The starting design was a 124-residue nanobody set against a Rho termination factor N-terminal domain-containing protein from Entotheonella. All structures and effects described here came from computational prediction and may differ from real binding. Residues are numbered sequentially along each chain, not by an antibody scheme.

Target: MDLSELQRLTVVKLREEALKHQSITGVNGMNKEQLIEALAPVFGIDLEAETRAIKERLAESKGVLKKEIAKLKGERNAALEDHDQDGFDQARKEIKRRKRRLRHMLKAGTV

Starting design: QVQLQESGGGLVQAGESLRLSCAASGGTDSLQRMGWFRQAPGKEREFVASILVHLGDTYAMDFVKGRFTISRDNSKNTLYLQMNSLKPEDTAVYYCAALKKISLFLRESEADYWGQGTQVTVSS

In silico complex, binder last:
Amino acid sequence: MDLSELQRLTVVKLREEALKHQSITGVNGMNKEQLIEALAPVFGIDLEAETRAIKERLAESKGVLKKEIAKLKGERNAALEDHDQDGFDQARKEIKRRKRRLRHMLKAGTV
Amino acid sequence: QVQLQESGGGLVQAGESLRLSCAASGGTDSLQRMGWFRQAPGKEREFVASILVHLGDTYAMDFVKGRFTISRDNSKNTLYLQMNSLKPEDTAVYYCAALKKISLFLRESEADYWGQGTQVTVSS
């Protein structure tokens, strides 16, 4: 059983599974999240590694956005040189959208 | 502060669809995970589905698998729950919730913000 499967189970089913394991005590007083945390080591699930993977993916996504912004700035500048008003306006719009998203993602790392 | 406002609830027949919305306003830049809970009459509030705000990964309970879809429009700071093939047992008040920290779960006890709820009633 993997983390995705555990997360989809009800509290009742998680309690049923936890009660099979002598290493887990206080099962009836546990909520869903406590049950998953107790069951994770039983199924060889490293919850800290799963959390770290989310953080790593977020950092990678920030890098991709930065590269896209740099490329779009080049397209904006080329459109300006070519007197392509539609191309310039579209590139500016795409830059603004990505800068907004990047700003939101940068704040995610401070919490 | 972040404010969450649910809408889109109502009375529908079994088998029909509804789309719930949760508009987020205020300091929404800090949000990491958003999701939906529901509370049926006489029951404890239960988790339904959540989404990672920035990565888009979704998680949903088995009892709604294939019927409900969670999504978010980042440009509007609005969370959605598309509910298809509704059943009478889906009757509940649906709550939007949000979490500021990076976490594997949207825990009811750790959610930083809650909406006031929207009623969904499914008649047979």

The nanobody sat on a mostly helical surface. In CDR3, I102 lay against target K55 and L58, L104 against target L3, L47 and E50, and F105 against target Q7, E33 and I36, while R107 formed a salt bridge with target E37. In CDR2, H54 rested on target L58, H104 and M105, and D57 paired with target R57. CDR1 reached target H104, K107 and A108, and the framework met target R8. This design served as the first lead.

## Mutant 1: F105L

F105L was predicted to weaken binding. The CDR3 leucine still met target Q7 and E33 but no longer reached I36, suggesting that it covered less of the nonpolar surface than the ring had.

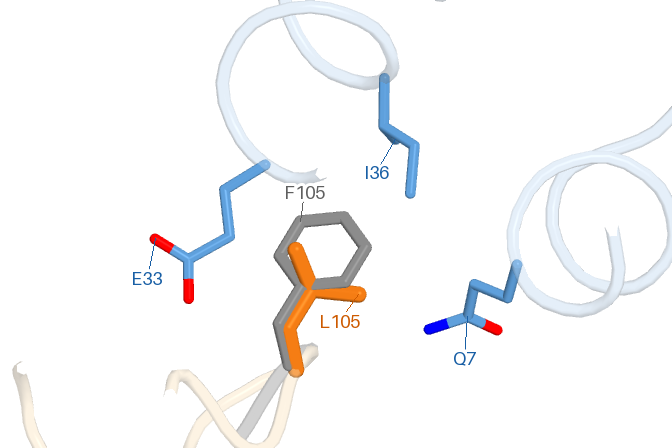
F105L near target Q7, E33 and I36, with the old side chain gray, the new one orange and target residues blue. Each close-up shows one of several predicted models, with close polar atoms joined by dashes; the description keeps to bonds found in a majority of the models.

## Mutant 2: R107Y

R107Y was predicted to bind better and became the current lead. This CDR3 position gave up its salt bridge with target E37, kept its contact with E33 and gained I36. Laying a ring against that isoleucine was apparently worth more than the charge pair.

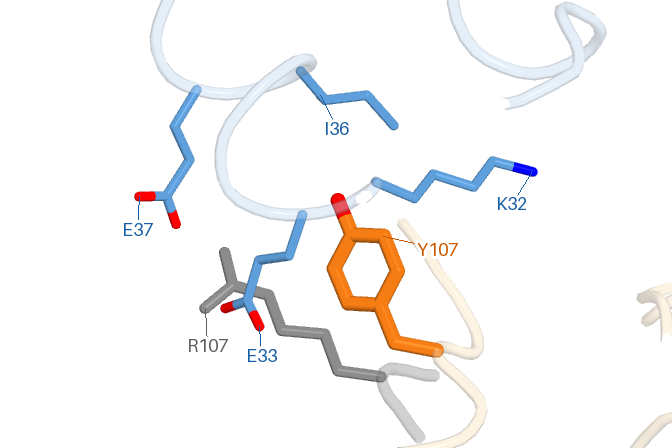
R107Y near target K32, E33, I36 and E37.

## Mutant 3: K100R + Y107R

K100R + Y107R was predicted to bind worse than the current lead. Binder residue 100 only grazed target V111 as either lysine or arginine. R107 recovered the salt bridge with target E37 but lost I36, making the reversion the likelier cause, in line with mutant 2.

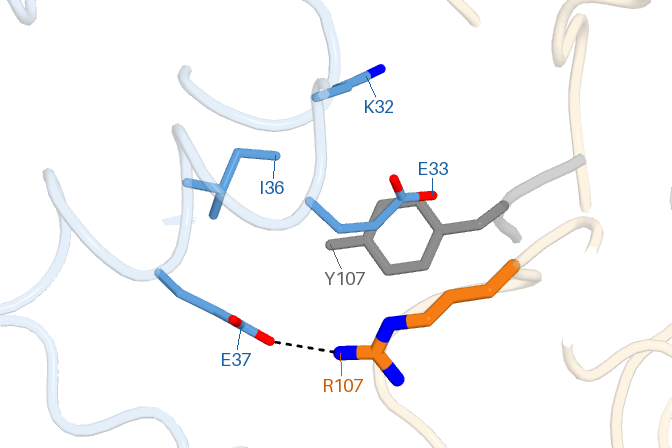
Y107R near target K32, E33, I36 and E37.

## Mutant 4: H54L + S103T + E110T

H54L + S103T + E110T was predicted to strengthen binding, and all three mutations were carried forward. L54 kept the contacts with target L58, H104 and M105, a largely nonpolar patch suited to leucine, and its backbone hydrogen-bonded to target R101. T110 removed a negative charge beside target E33, while binder residue 103 remained marginal. Better packing and reduced repulsion were both plausible, but could not be separated.

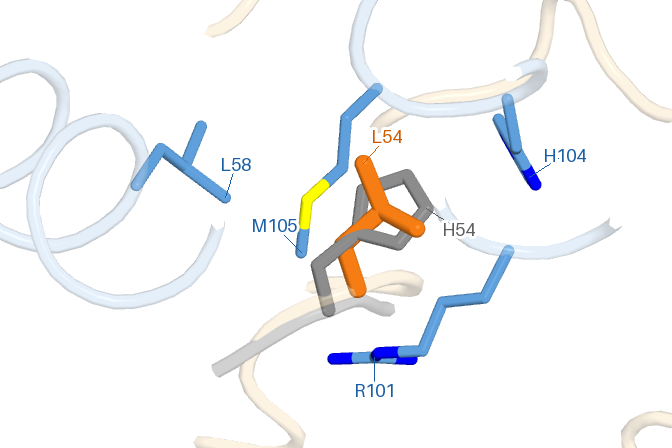
H54L near target L58, R101, H104 and M105.

## Mutant 5: L55R + L104V

L55R + L104V was predicted to bind far worse, and the complex could not be modelled reliably. In the current lead, binder L55 lay against target R57 and L58, and binder L104 against target L3, L47, E50, T51 and I54. Arginine may have repelled R57, or valine may have been too short for its site.

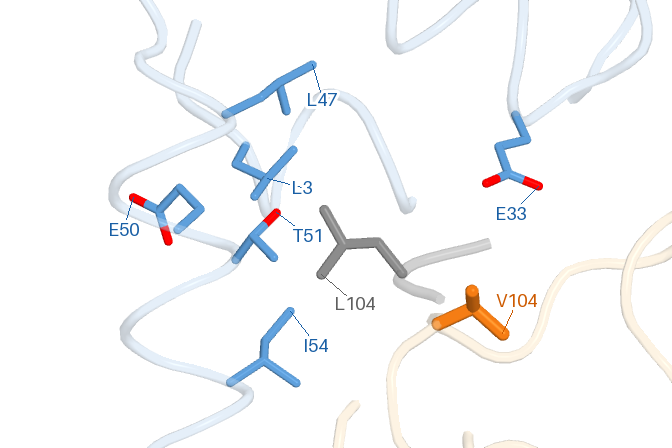
L104V with target L3, E33, L47, E50, T51 and I54.

## Mutant 6: R33V + D57Y

R33V + D57Y was predicted to weaken binding severely and gave no dependable binding geometry. Tyrosine could not reproduce the salt bridge between binder D57 and target R57. Binder R33, in CDR1, had made no consistent target contact, although it may have supported the nanobody's loops.

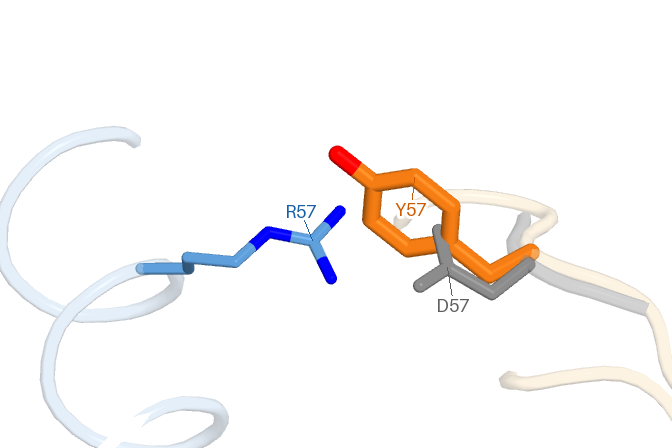
D57Y near target R57, with the mutant overlaid on the earlier design's pose.

## Mutant 7: L31I + T110Y

For L31I + T110Y, the prediction was worse binding. Binder residue 31 kept its backbone hydrogen bond to target H104, and residue 110 still only brushed target E33. Elsewhere, binder V53 gained target H104 and binder L104 lost target I54. These small changes offered no clear explanation.

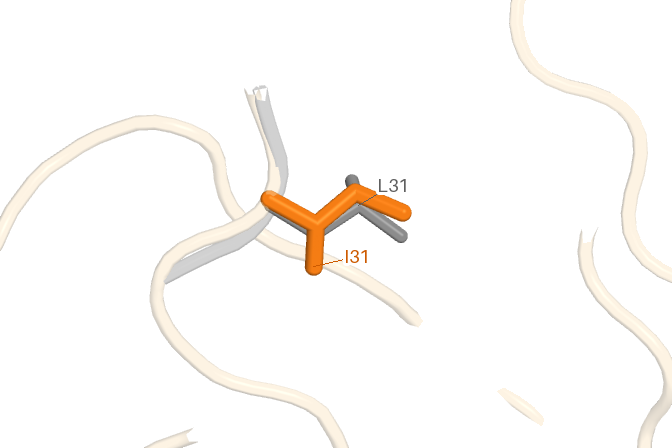
L31I, with no target residue near enough to be drawn.

## Mutant 8: L104M + F105M

L104M + F105M was predicted to bind better and replaced the current lead. Binder M104 kept only E50 among the target residues leucine had packed against, and its backbone hydrogen bond moved from target Q7 to T51. Binder M105 kept target L3 and Q7 and exchanged I36 for L47.

In the framework, E44 and E46 gained salt bridges with target K32 and R8, respectively, although binder R38 also approached the like-charged R8. The flexible methionines may together have let the nanobody settle into this arrangement.

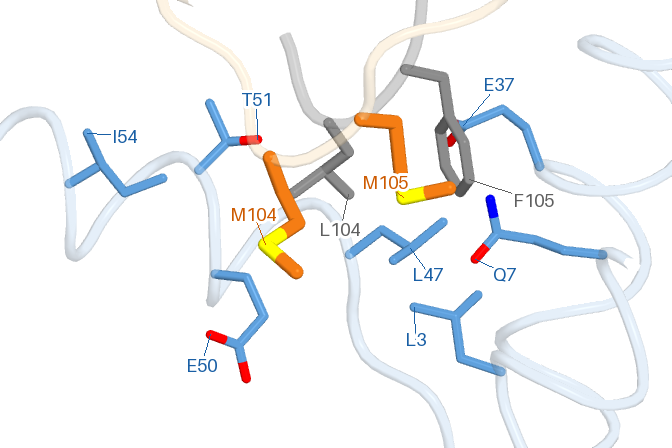
L104M + F105M near target L3, Q7, E37, L47, E50, T51 and I54.

## Mutant 9: Y59R + S109K

Y59R + S109K left predicted binding essentially unchanged and was not kept. R59, in CDR2, preserved the tyrosine's contact with target L3 and hydrogen bond to Q7, while K109 lost the serine's hydrogen bond to target E33. That bond may have mattered little, or the mutations may have offset each other.

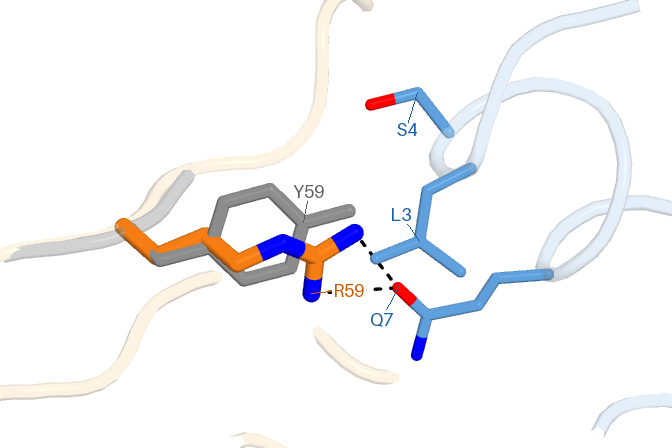
Y59R near target L3, S4 and Q7.

## Mutant 10: L31W + Y59L + I102A

Much worse binding was predicted for L31W + Y59L + I102A. W31 retained the backbone bond to target H104, but L59 lost target L3 and the hydrogen bond to Q7. Binder I102 had lain against target I54, K55, L58 and A108, whereas alanine only skimmed T51 and I54, probably leaving a gap. The E44 and E46 framework salt bridges also disappeared.

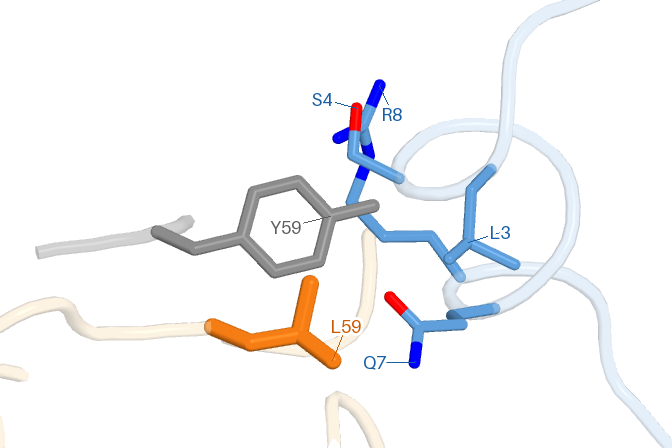
Y59L near target L3, S4, Q7 and R8.

## Mutant 11: Y107S

Y107S alone was predicted to weaken binding greatly. In the current lead, the tyrosine covered target E33, I36 and E37 and hydrogen-bonded to E37. Serine scarcely reached E33, and the E44 and E46 framework salt bridges were lost. A hydroxyl was evidently insufficient without the ring's bulk and reach.

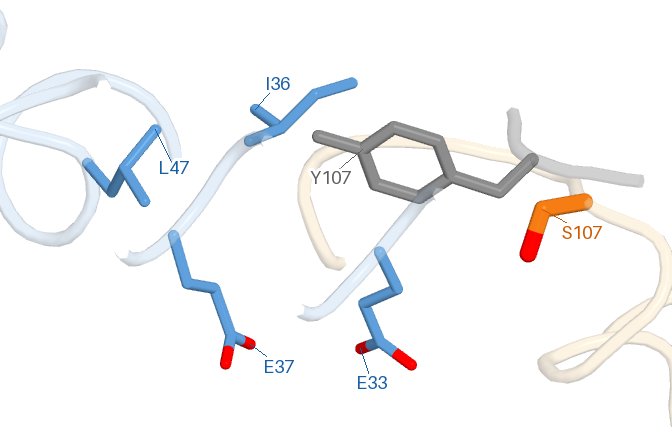
Y107S near target E33, I36, E37 and L47.

## Mutant 12: L54V + M105F

L54V + M105F was predicted to bind far worse. The shorter V54 kept target L58 and M105 but lost H104 and R101, including the backbone bond. Binder F105 returned to target I36 at the expense of L47. The nanobody changed position and lost its E44 salt bridge, and either mutation could have been responsible.

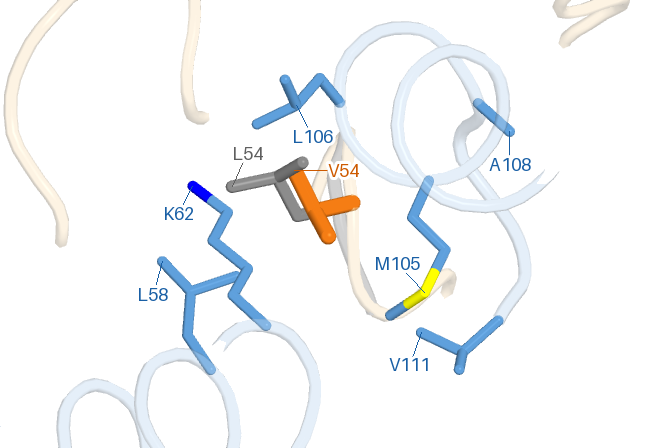
L54V near target L58, M105 and A108, with the old binder overlaid on the new pose.

## Mutant 13: T103S + M104I + Y107R

T103S + M104I + Y107R was predicted to weaken binding sharply. Binder residue 103 stayed peripheral, and I104 regained leucine-like contacts with target L3, L47, T51 and Q7. R107 paired with target E37 but lost I36, and the E44 and E46 framework salt bridges broke. Removing the tyrosine probably contributed, and the extra packing at 104 did not compensate.

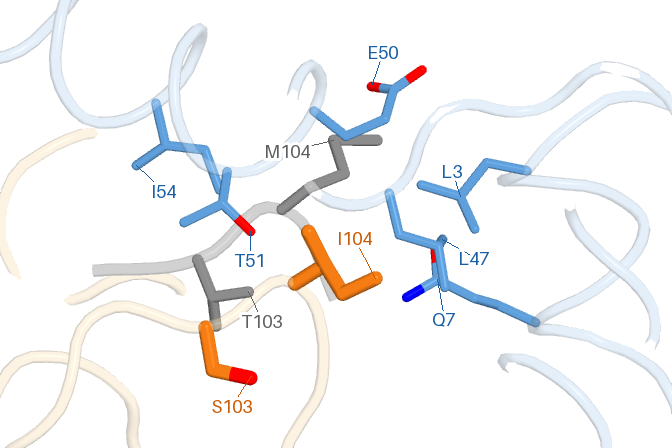
M104I + T103S near target L3, Q7, L47, E50, T51 and I54.

## Mutant 14: Q32F + Y107G

With Q32F + Y107G, the nanobody was predicted to bind much worse. In CDR1, F32 met target I54 where glutamine had met A108. Glycine left target I36 and E37 without the ring, and the nanobody moved, losing the E44 and E46 salt bridges. Given mutant 11, the missing tyrosine was a likely cause.

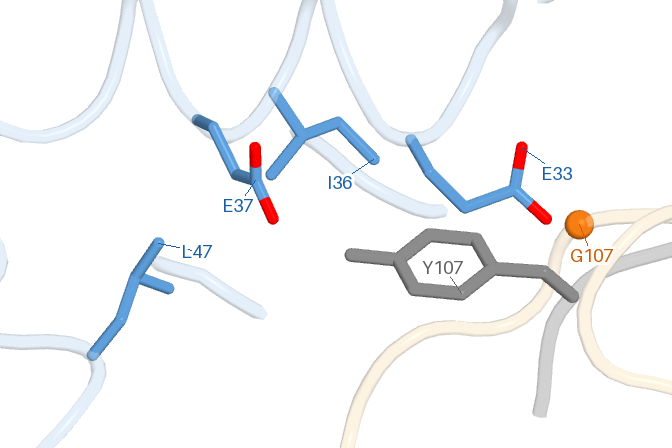
Y107G near target E33, I36, E37 and L47.

## Mutant 15: L31I + D57N + S109R

L31I + D57N + S109R was predicted to bind far worse, with no trustworthy placement on the target. The replaced residues had bonded to target H104, R57 and E33, respectively. Similar changes at binder positions 31 and 109 had been less damaging in mutants 7 and 9, so suspicion fell on removing the charge opposite target R57.

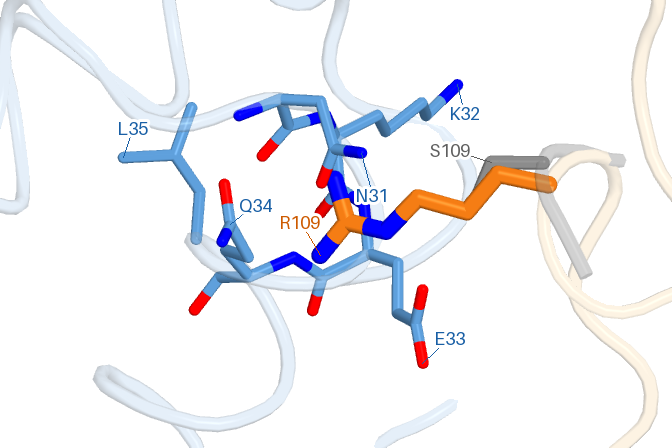
S109R near target N31, K32, E33, Q34 and L35, with the mutant overlaid on the earlier design's pose.

## Mutant 16: L31G + L55D + Y59F

L31G + L55D + Y59F was predicted to weaken binding substantially. D55 gained a salt bridge with target R57, but G31 lost the backbone bond to target H104. F59, lacking a hydroxyl, lost the hydrogen bond to target Q7, along with the L3 contact. The nanobody repositioned, and the new charge pair apparently could not offset these losses.

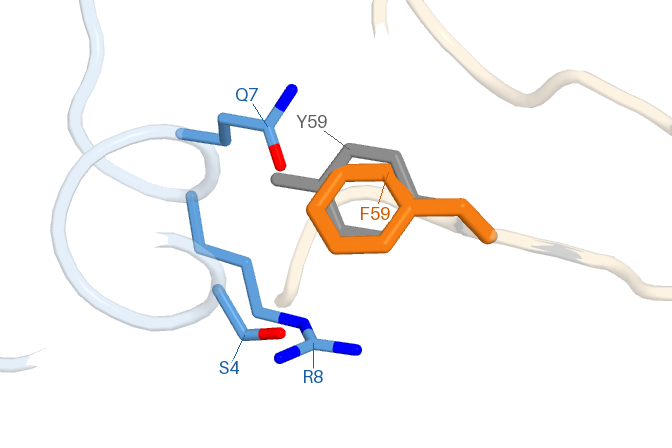
Y59F near target S4, Q7 and R8, with the old binder overlaid on the new pose.

## Mutant 17: I102P

I102P on its own was predicted to bind far worse. Proline kept target K55 and L58 but lost I54 and A108, and the E44 and E46 framework salt bridges gave way. Its compact ring probably filled the site less well and may have constrained the CDR3 backbone.

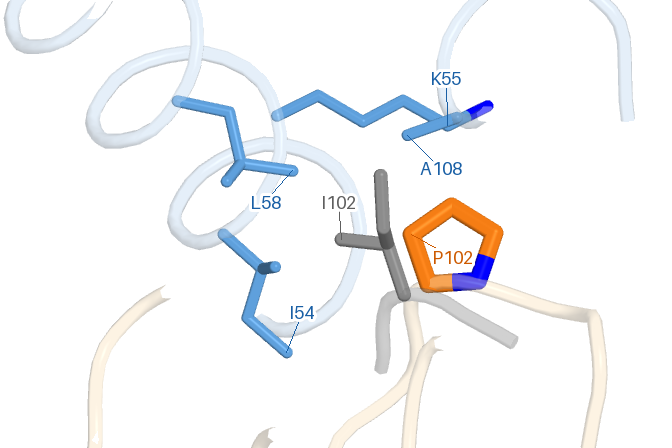
I102P near target I54, K55, L58 and A108.

## Final design and target preferences

The best design overall was mutant 8, which was predicted to bind far better than the start. It carried H54L + S103T + L104M + F105M + R107Y + E110T, and its interface was modelled with confidence.

Final design: QVQLQESGGGLVQAGESLRLSCAASGGTDSLQRMGWFRQAPGKEREFVASILVLLGDTYAMDFVKGRFTISRDNSKNTLYLQMNSLKPEDTAVYYCAALKKITMMLYESTADYWGQGTQVTVSS

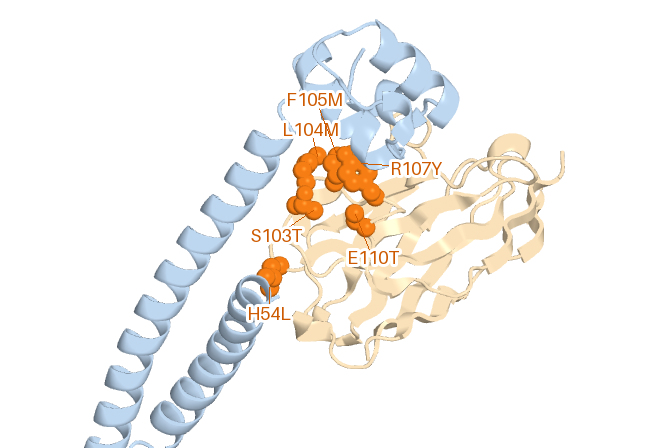
The final complex, with the target pale blue, the binder pale orange and side chains that differ from the start as orange spheres.

The predictions favored nonpolar bulk at the main contacts. Single mutations gave the clearest support to tyrosine at binder position 107, covering target E33, I36 and E37, and isoleucine at 102, against target I54, K55, L58 and A108. Combined mutations supported leucine at binder position 54, on the patch around target L58 and M105, and paired methionines at 104 and 105, near target L3, L47 and E50.

Around this core, the predictions appeared to favor an acidic binder residue 57 facing target R57, a long hydrogen-bonding residue 59 reaching target Q7, and a small, neutral residue 110 beside target E33. They disfavored shrinking binder residues 102 or 107, or trading the tyrosine for a salt bridge. Loop changes that broke the framework's pairing with target K32 and R8 were also best avoided, since that loss repeatedly accompanied much weaker predicted binding.